# Fitting a helical minibinder to the C-terminal domain of Spo0A

How do you cover a surface where greasy side chains sit right beside charged ones? Burying the greasy groups is usually favorable, but a charge that loses its water needs a polar partner in return. That was the problem posed by this mostly helical site on a protein containing the C-terminal domain of sporulation initiation factor Spo0A, from the Terrabacteria group.

Target sequence: MGVLLVEEKALECQIAVMLRLIGVQPNVRGWRYIVDGVKLVAADEELAHHMTKELYPAIAAKHDTTKTRVERCIRHAIEWAYTNGNPDMLKHYLGNIAAYDKGKATNAAFIAGLASWCRE

Starting 92-residue binder: RERLSPEDKRDAGALGDEIYEAEARIEESPEAAREDAEARRALDRRLARFEPAAFKFAIRYLALRALANNWAEDSGVEPVPPEQVDELLRRL

A model of the two together, with the target as the first chain:
Amino acid sequence: MGVLLVEEKALECQIAVMLRLIGVQPNVRGWRYIVDGVKLVAADEELAHHMTKELYPAIAAKHDTTKTRVERCIRHAIEWAYTNGNPDMLKHYLGNIAAYDKGKATNAAFIAGLASWCRE
Amino acid sequence: RERLSPEDKRDAGALGDEIYEAEARIEESPEAAREDAEARRALDRRLARFEPAAFKFAIRYLALRALANNWAEDSGVEPVPPEQVDELLRRL
């Protein structure tokens, strides 16, 4: 197993830690879509500006589903996190991006916020 | 951006270990979940008060530690042999 593969798994595990600290459960459908989205945006932050035309389609293709379902599942996972999750962790991760102390993050803001934590 | 001192790295790593252990206890003992959940929220509040560099280190440390065990698999990530994780930890 090459160094690049191990680093990719470490990145996935870091995203998983962040989501669990927020309170998102691994068995939620949106979980895998968020993990993949954060990985993609961490590698190419421009994707957060092209959610519908690039990011959602890329995730949908990997999971043999539709971009509409990807968007909806991510949105529902984020909504659940704001309703039932850990507000201190949400504010901690997203405060720099956020003006979100007044509401729920958008899909783009949530994914980009977590991706920025994964970058050096 | 700023480097952590060796002592700050140890403190952040220890906090990461505390979070990991708290998660494991919650998963193992649902009947005690309320008490563990309050302890977990207290840890989260401590984390939220860390300087950003220390908190980022704690999260990275925790992620690497978890990668070598079943926590990674429970989160949908294939585990990695501990010796490969040890190399990444040395570079942290």

Every structure and every effect on binding described here came from computation, not experiment. Each mutant was made from, and compared with, the best design up to that point, which I'll call the reference.

In the starting model, binder helix 3 lay along the target from Lys9 to Val17 and reached Trp117. Binder helix 2 met target Met89, while binder Glu23 and Glu27 formed salt bridges with target Arg20.

## The central helices and the Met89 patch

Now, when it came to Leu67Val with Ser75Gly, predicted binding got far worse. Binder Leu67 had rested against target Lys9 and Ala10, and Ser75 had hydrogen-bonded to target Arg20. The mutant could not be placed reliably, so its contacts were unknown. Valine has a shorter reach and glycine has no hydroxyl, so either replacement could have removed support.

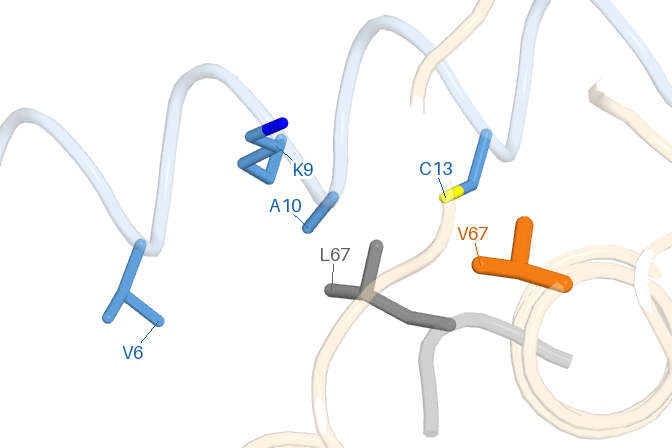
Leu67Val beside target Val6, Lys9, Ala10 and Cys13, with the old side chain gray, the new one orange and target residues blue. In every panel, a dashed line is a polar contact in that particular model; the text goes by what most predictions agree on, which may be fewer bonds.

The combination of Arg40Tyr, Leu47Glu and Arg91Lys was worth a look, because it severely impaired predicted binding. The original residues only grazed the target: Arg40 at target Arg20 and Leu21, Leu47 at Met89, and Arg91 at Val3 and Glu7. No dependable complex emerged, and such light contacts did not explain so large a loss.

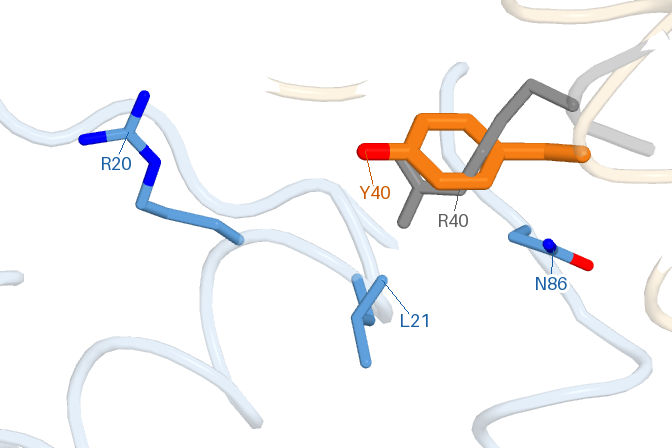
Arg40Tyr near target Arg20, Leu21 and Asn86.

Asp44Ile with Ala48Leu likely made a tighter binder than the reference, according to the prediction. On binder helix 2, Asp44 had touched target Met89 and hydrogen-bonded to Asn86. Isoleucine gave up that bond and lay against both target Leu21 and Met89. One turn along, Ala48 had scarcely reached the target, whereas leucine met its Asp88, Met89 and His92. Covering a greasy patch plausibly outweighed the lost hydrogen bond, though neither replacement was tested alone. This mutant became the reference.

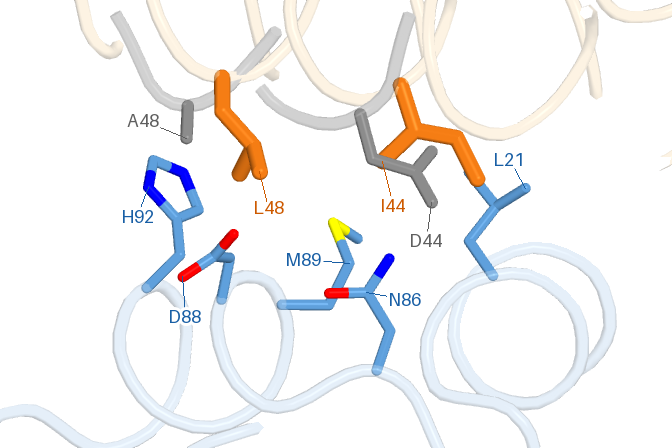
Asp44Ile and Ala48Leu with target Leu21, Asn86, Asp88, Met89 and His92.

## The Val77 loop and the Trp117 edge

The Arg1Asn, Arg40Asp and Val77Lys mutant, set against the reference, was predicted to be a far weaker binder. Binder Arg1 had no lasting contact, but Arg40 now hydrogen-bonded to the backbone of target Arg20, and Val77, in the loop after helix 4, sat against target Lys9, Glu12 and Cys13. The mutant's placement was too uncertain to interpret. Aspartate cannot donate arginine's hydrogen bond, and lysine may have been awkward beside target Lys9.

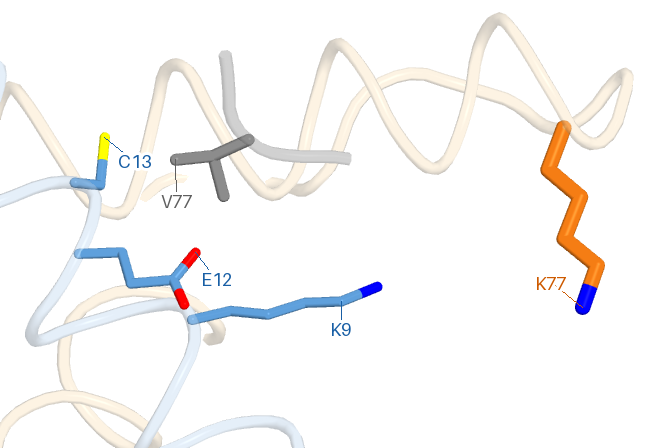
Val77Lys laid onto the earlier design's pose, with target Lys9, Glu12 and Cys13.

In this model, Lys56Leu with Arg60Asn appeared to leave the binder far worse at binding the target. Both sat on helix 3. Leucine kept lysine's contact with target Trp117. Arg60 had brushed target Gln14 and the stretch from Trp117 to Glu120, while asparagine brushed only Gln14. These modest changes explained little, although removing two positive charges near the target's acidic end may have mattered.

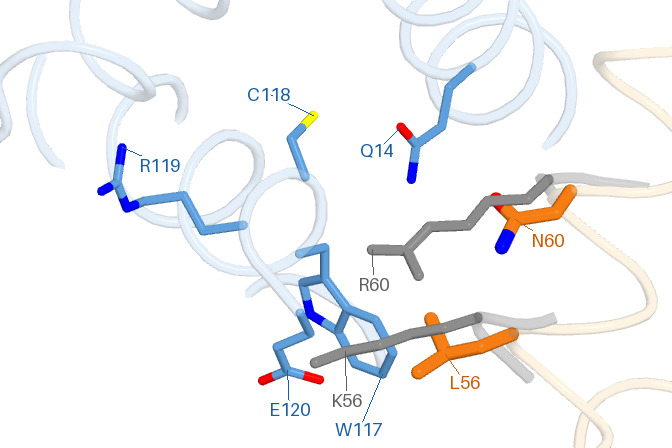
Lys56Leu and Arg60Asn with target Gln14 and Trp117 through Glu120.

When it came to Arg41Leu with Lys56Glu, computed binding fell sharply. Binder Arg41, on helix 2, had no regular partner on the target, whereas Lys56 had leaned on target Trp117. No trustworthy arrangement was found for the mutant. The charge reversal was the more obvious suspect, but an effect of Leu41 on the binder's own fold could not be excluded.

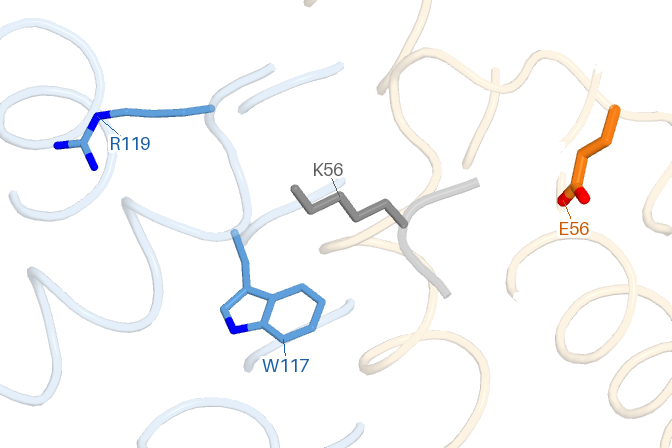
Lys56Glu laid onto the earlier design's pose, with target Trp117 and Arg119.

Arg40Asn with Phe55Tyr deserved a look, because it greatly weakened predicted binding. Asparagine lost the bond to the backbone of target Arg20. On helix 3, Phe55 had nestled among target Met89, His92, Tyr93 and Trp117. Tyrosine kept the aromatic neighbors and added a hydrogen bond to Tyr93, but lost Met89. The new bond evidently did not offset whatever the pair of replacements cost.

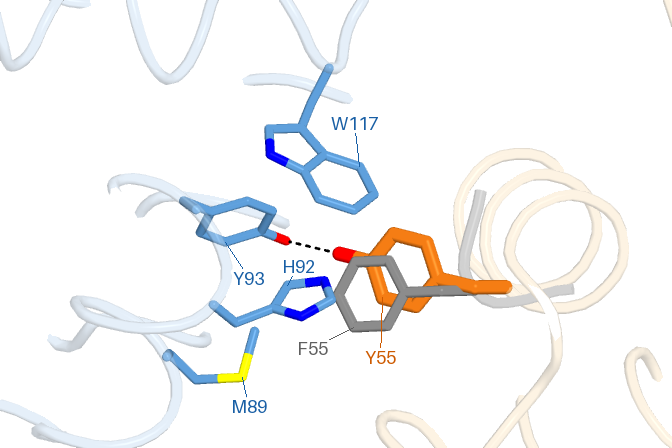
Phe55Tyr among target Met89, His92, Tyr93 and Trp117.

Glu27Arg, Arg60Ile and Arg91Tyr together likely made a far looser binder, by the calculation. In the reference, binder Glu27 paired with target Arg20 and binder Arg91 with target Glu7, while Arg60 skimmed Gln14 and the target's C-terminal end. The mutant had no reliable docking position. Its new side chains could form neither salt bridge, and Arg27 may have repelled target Arg20.

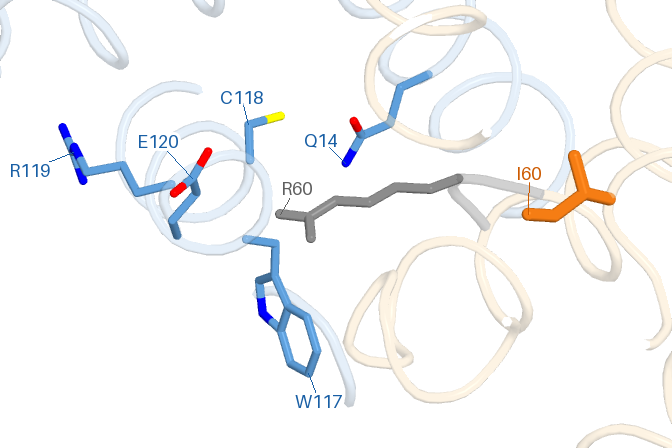
Arg60Ile laid onto the earlier design's pose, with target Gln14 and Trp117 through Glu120.

## Side chains facing Cys13 and His92

The Phe55Met and Leu67Trp mutant, set against the reference, was a weaker binder in the prediction. Met55 kept only target His92 from phenylalanine's neighbors, while Trp67 added target Val6 and Cys13 to leucine's Lys9 and Ala10. Elsewhere, binder Lys56 gained target Glu120 and a bond to the Trp117 backbone, binder Ile59 traded target Val17 for Leu21, and binder Val77 lost target Lys9. The bulky indole may have shifted the fit, but the contacts did not single out a cause.

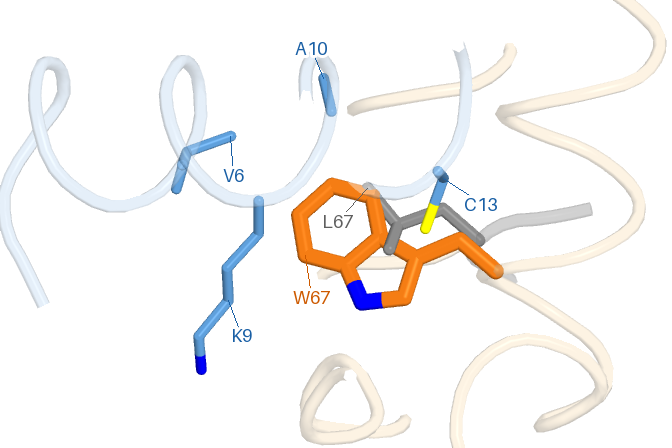
Leu67Trp beside target Val6, Lys9, Ala10 and Cys13.

In this model, Ala66Ile with Gln84Thr appeared to leave binding about where it was. Ile66 on helix 3 and Thr84 on helix 5 turned glancing approaches to target Cys13 and Val6, respectively, into closer contacts. However, binder Trp71 lost target Val17, and binder Val77 lost target Lys9 and Glu12. Gains and losses may have cancelled, and the reference was kept.

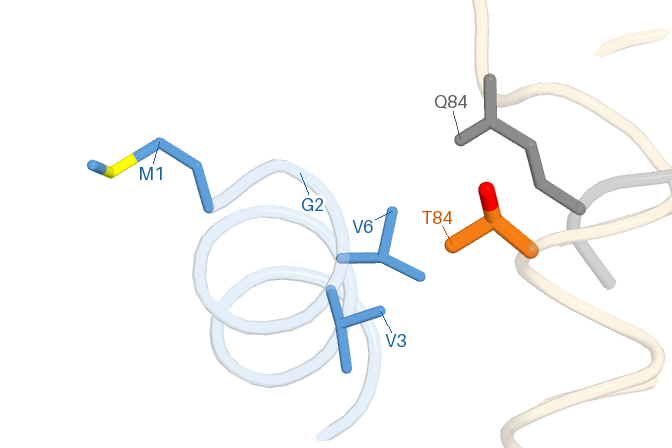
Gln84Thr near target Met1, Gly2, Val3 and Val6.

Now, with Ala24Arg and Leu48Gly, predicted binding got far worse. Position 24, on helix 1, made no sustained target contact before or after. Gly48 offered a backbone hydrogen bond to target His92 but gave up leucine's cover of Asp88, Met89 and His92. This suggested that the leucine side chain mattered, although glycine could also have loosened helix 2.

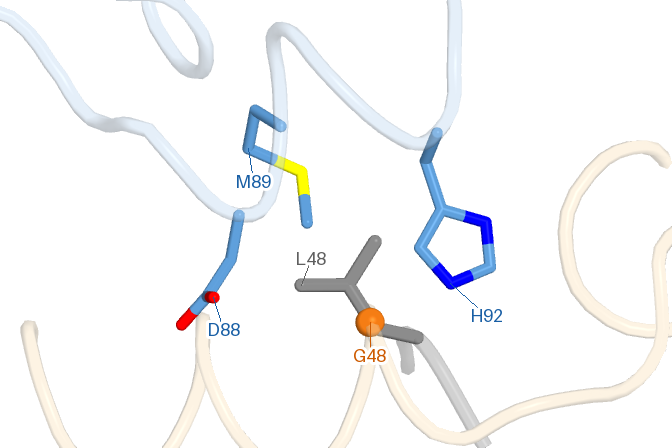
Leu48Gly opposite target Asp88, Met89 and His92.

Arg60Leu with Val77Leu was worth examining, because it impaired modelled binding. Leu60 settled against target Gln14 in place of arginine's wider, lighter touch. Leu77 kept target Glu12 and Cys13, but both it and binder Leu67 lost target Lys9. A poorer fit around Lys9 or the missing positive charge could have been responsible.

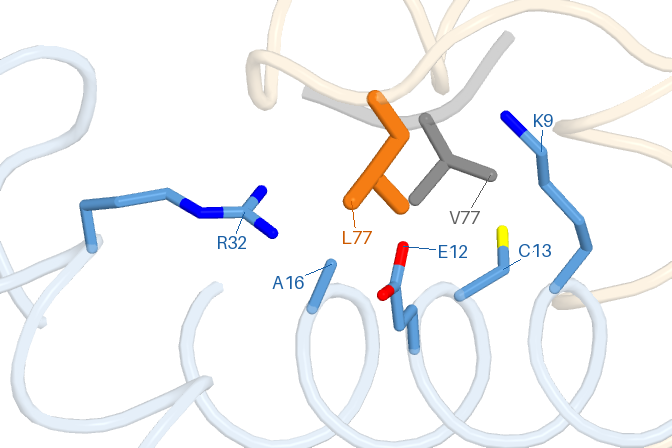
Val77Leu with target Lys9, Glu12, Cys13, Ala16 and Arg32.

## Around target Arg20 and the target's N terminus

Glu23Trp, Phe55Ile and Gln84Tyr together likely made a tighter binder, as computed. On helix 1, Trp23 exchanged glutamate's salt bridge with target Arg20 for a hydrogen bond to that residue's backbone and contact with Leu21. An indole suits such a spot because it combines an NH donor with a broad nonpolar face. Tyr84 lay against target Met1 and Val6, which glutamine had hardly reached, and bonded to the Met1 backbone.

Ile55 retained only target His92, and binder Lys56 and Ile59 shifted partners just as they had in the Met55 mutant, so those shifts alone did not explain the gain. Binder Arg40 also lost its bond to target Arg20. All three replacements passed into the new reference, with their separate contributions unknown.

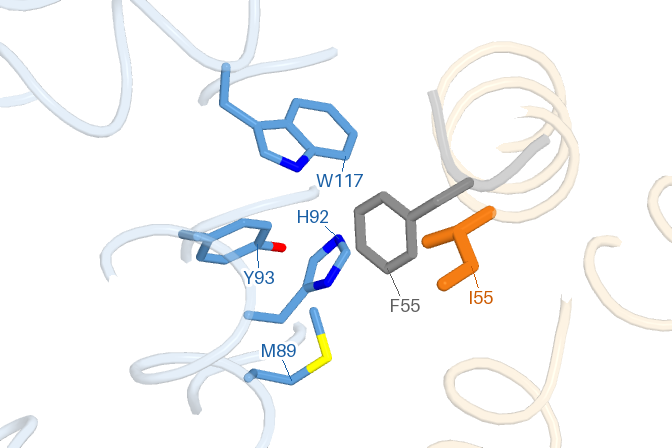
Phe55Ile with target Met89, His92, Tyr93 and Trp117.

The Ile55Pro, Ile59Leu and Ser75Glu mutant, set against this reference, was predicted to bind far more weakly. Binder Ile55 had touched target His92, Ile59 had spanned target Leu21 and Trp117, and Ser75 had met target Trp31. The calculation gave no credible complex. Proline could have distorted helix 3, but the other replacements could not be cleared.

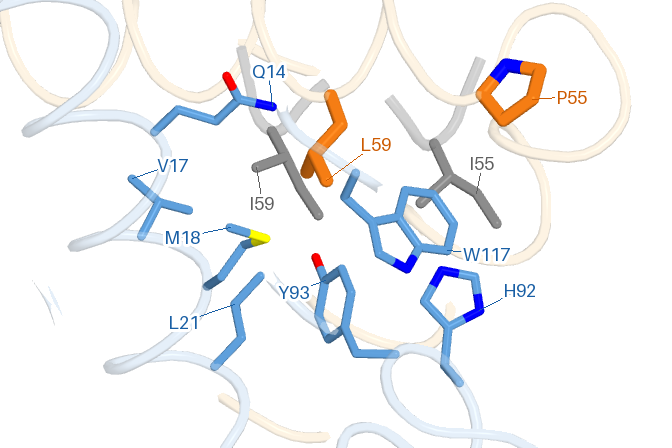
Ile59Leu and Ile55Pro with target Gln14, Val17, Met18, Leu21, His92, Tyr93 and Trp117.

In this model, Trp23Val with Ser75Phe appeared to leave the binder worse at binding. Val23 touched target Arg20 and Leu21 but lacked tryptophan's hydrogen bond. On helix 4, Phe75 met target Ala16 and Val17 instead of Trp31, while binder Trp71 lost target Val17 and Arg20, perhaps through crowding. New contacts from binder Ile19, Ile44 and Leu47 to target Leu21, Asn86 and Met89, respectively, did not make up the difference.

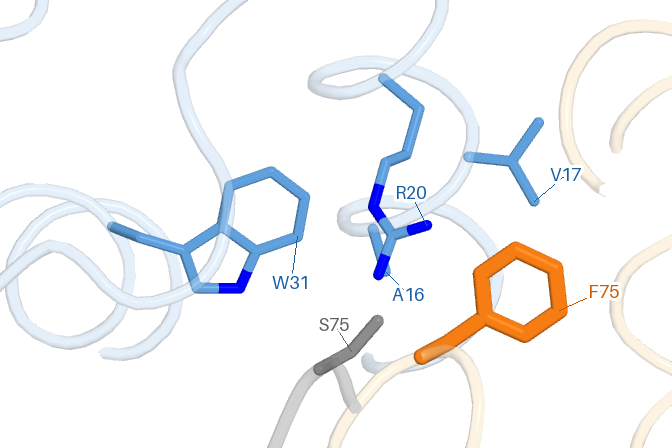
Ser75Phe near target Ala16, Val17, Arg20 and Trp31.

When it came to Arg60Trp, Val77Phe and Val80Thr, predicted binding got worse. In this reference, Arg60 hydrogen-bonded to the backbones of target Cys118 and Glu120, whereas tryptophan lay against Ala10 and Gln14. The two loop valines had together covered target Met1, Val6, Lys9 and Glu12, and neither replacement held a contact. Binder Glu78 lost its salt bridge to target Lys9, and Tyr84 let go of target Met1, suggesting that this edge had peeled away.

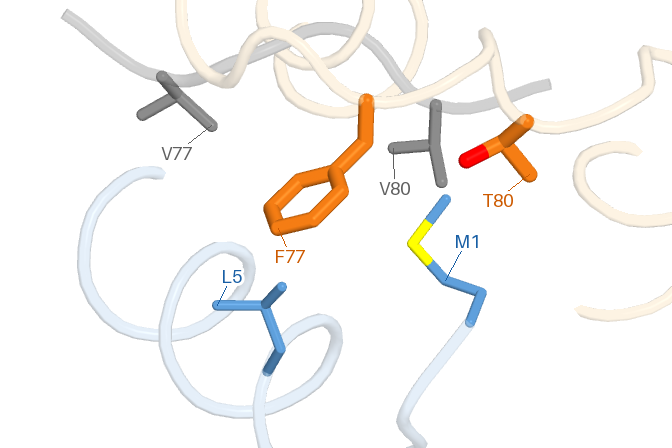
Val77Phe and Val80Thr with target Met1 and Leu5, the old binder laid onto the new pose.

Ser75Leu with Tyr84Gln was worth a look, because it improved predicted binding. Where serine had touched only target Trp31, Leu75 fitted against Ala16, Arg20 and Trp31, and its backbone hydrogen-bonded to Trp31. The restored Gln84 kept target Val6 but gave up Met1. Binder Glu27 lost its salt bridge to target Arg20, and Trp71 also lost touch with that arginine. Leucine plausibly filled this spot better than serine or phenylalanine, though it was never tested alone. Both replacements were kept.

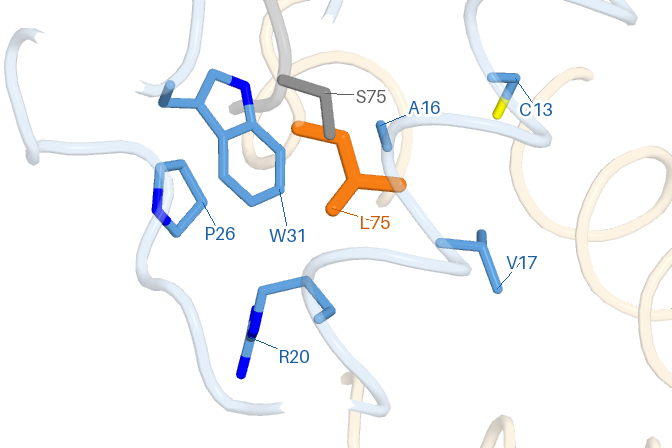
Ser75Leu with target Cys13, Ala16, Val17, Arg20, Pro26 and Trp31.

## The whole interface

That mutant was the best design overall, with a confidently modelled interface and far better predicted binding than the start. It carried Glu23Trp, Asp44Ile, Ala48Leu, Phe55Ile and Ser75Leu.

Final sequence: RERLSPEDKRDAGALGDEIYEAWARIEESPEAAREDAEARRALIRRLLRFEPAAIKFAIRYLALRALANNWAEDLGVEPVPPEQVDELLRRL

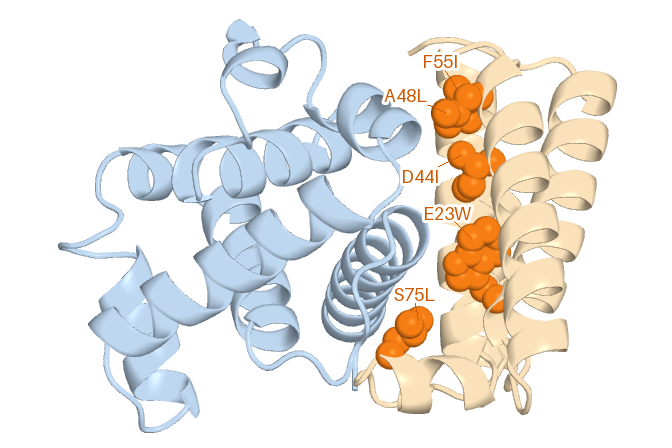
The final complex, with the target pale blue, the binder pale orange and side chains that differ from the start as orange spheres.

The predictions favored nonpolar side chains of the right shape at a few sites: binder Ile44 and Leu48 over target Leu21, Met89 and His92, Trp23 as both cover and hydrogen-bond donor at target Arg20, and Leu75 beside target Trp31. Between these, binder Ile59, Leu62, Ala63, Leu67 and Trp71 lined the target's first helix, with compact Val77 against Glu12 and Cys13. Position 55 did not have to be aromatic, and glutamine sufficed at 84.

At the edges, the predictions favored keeping long charged side chains: binder Lys56 and Arg60 toward the target's C terminus, Glu78 toward target Lys9, and Arg91 toward target Glu7. Every mutant that replaced binder Arg40, Lys56, Arg60, Leu67 or Val77 fared worse, as did those that put glycine or proline into an interface helix. Since replacements always came in groups, these are cautions rather than rules for single residues. On the whole, the predictions favored covering the greasy patches while avoiding helix breakers, charge reversals at the rim and extra bulk in the Val77 loop.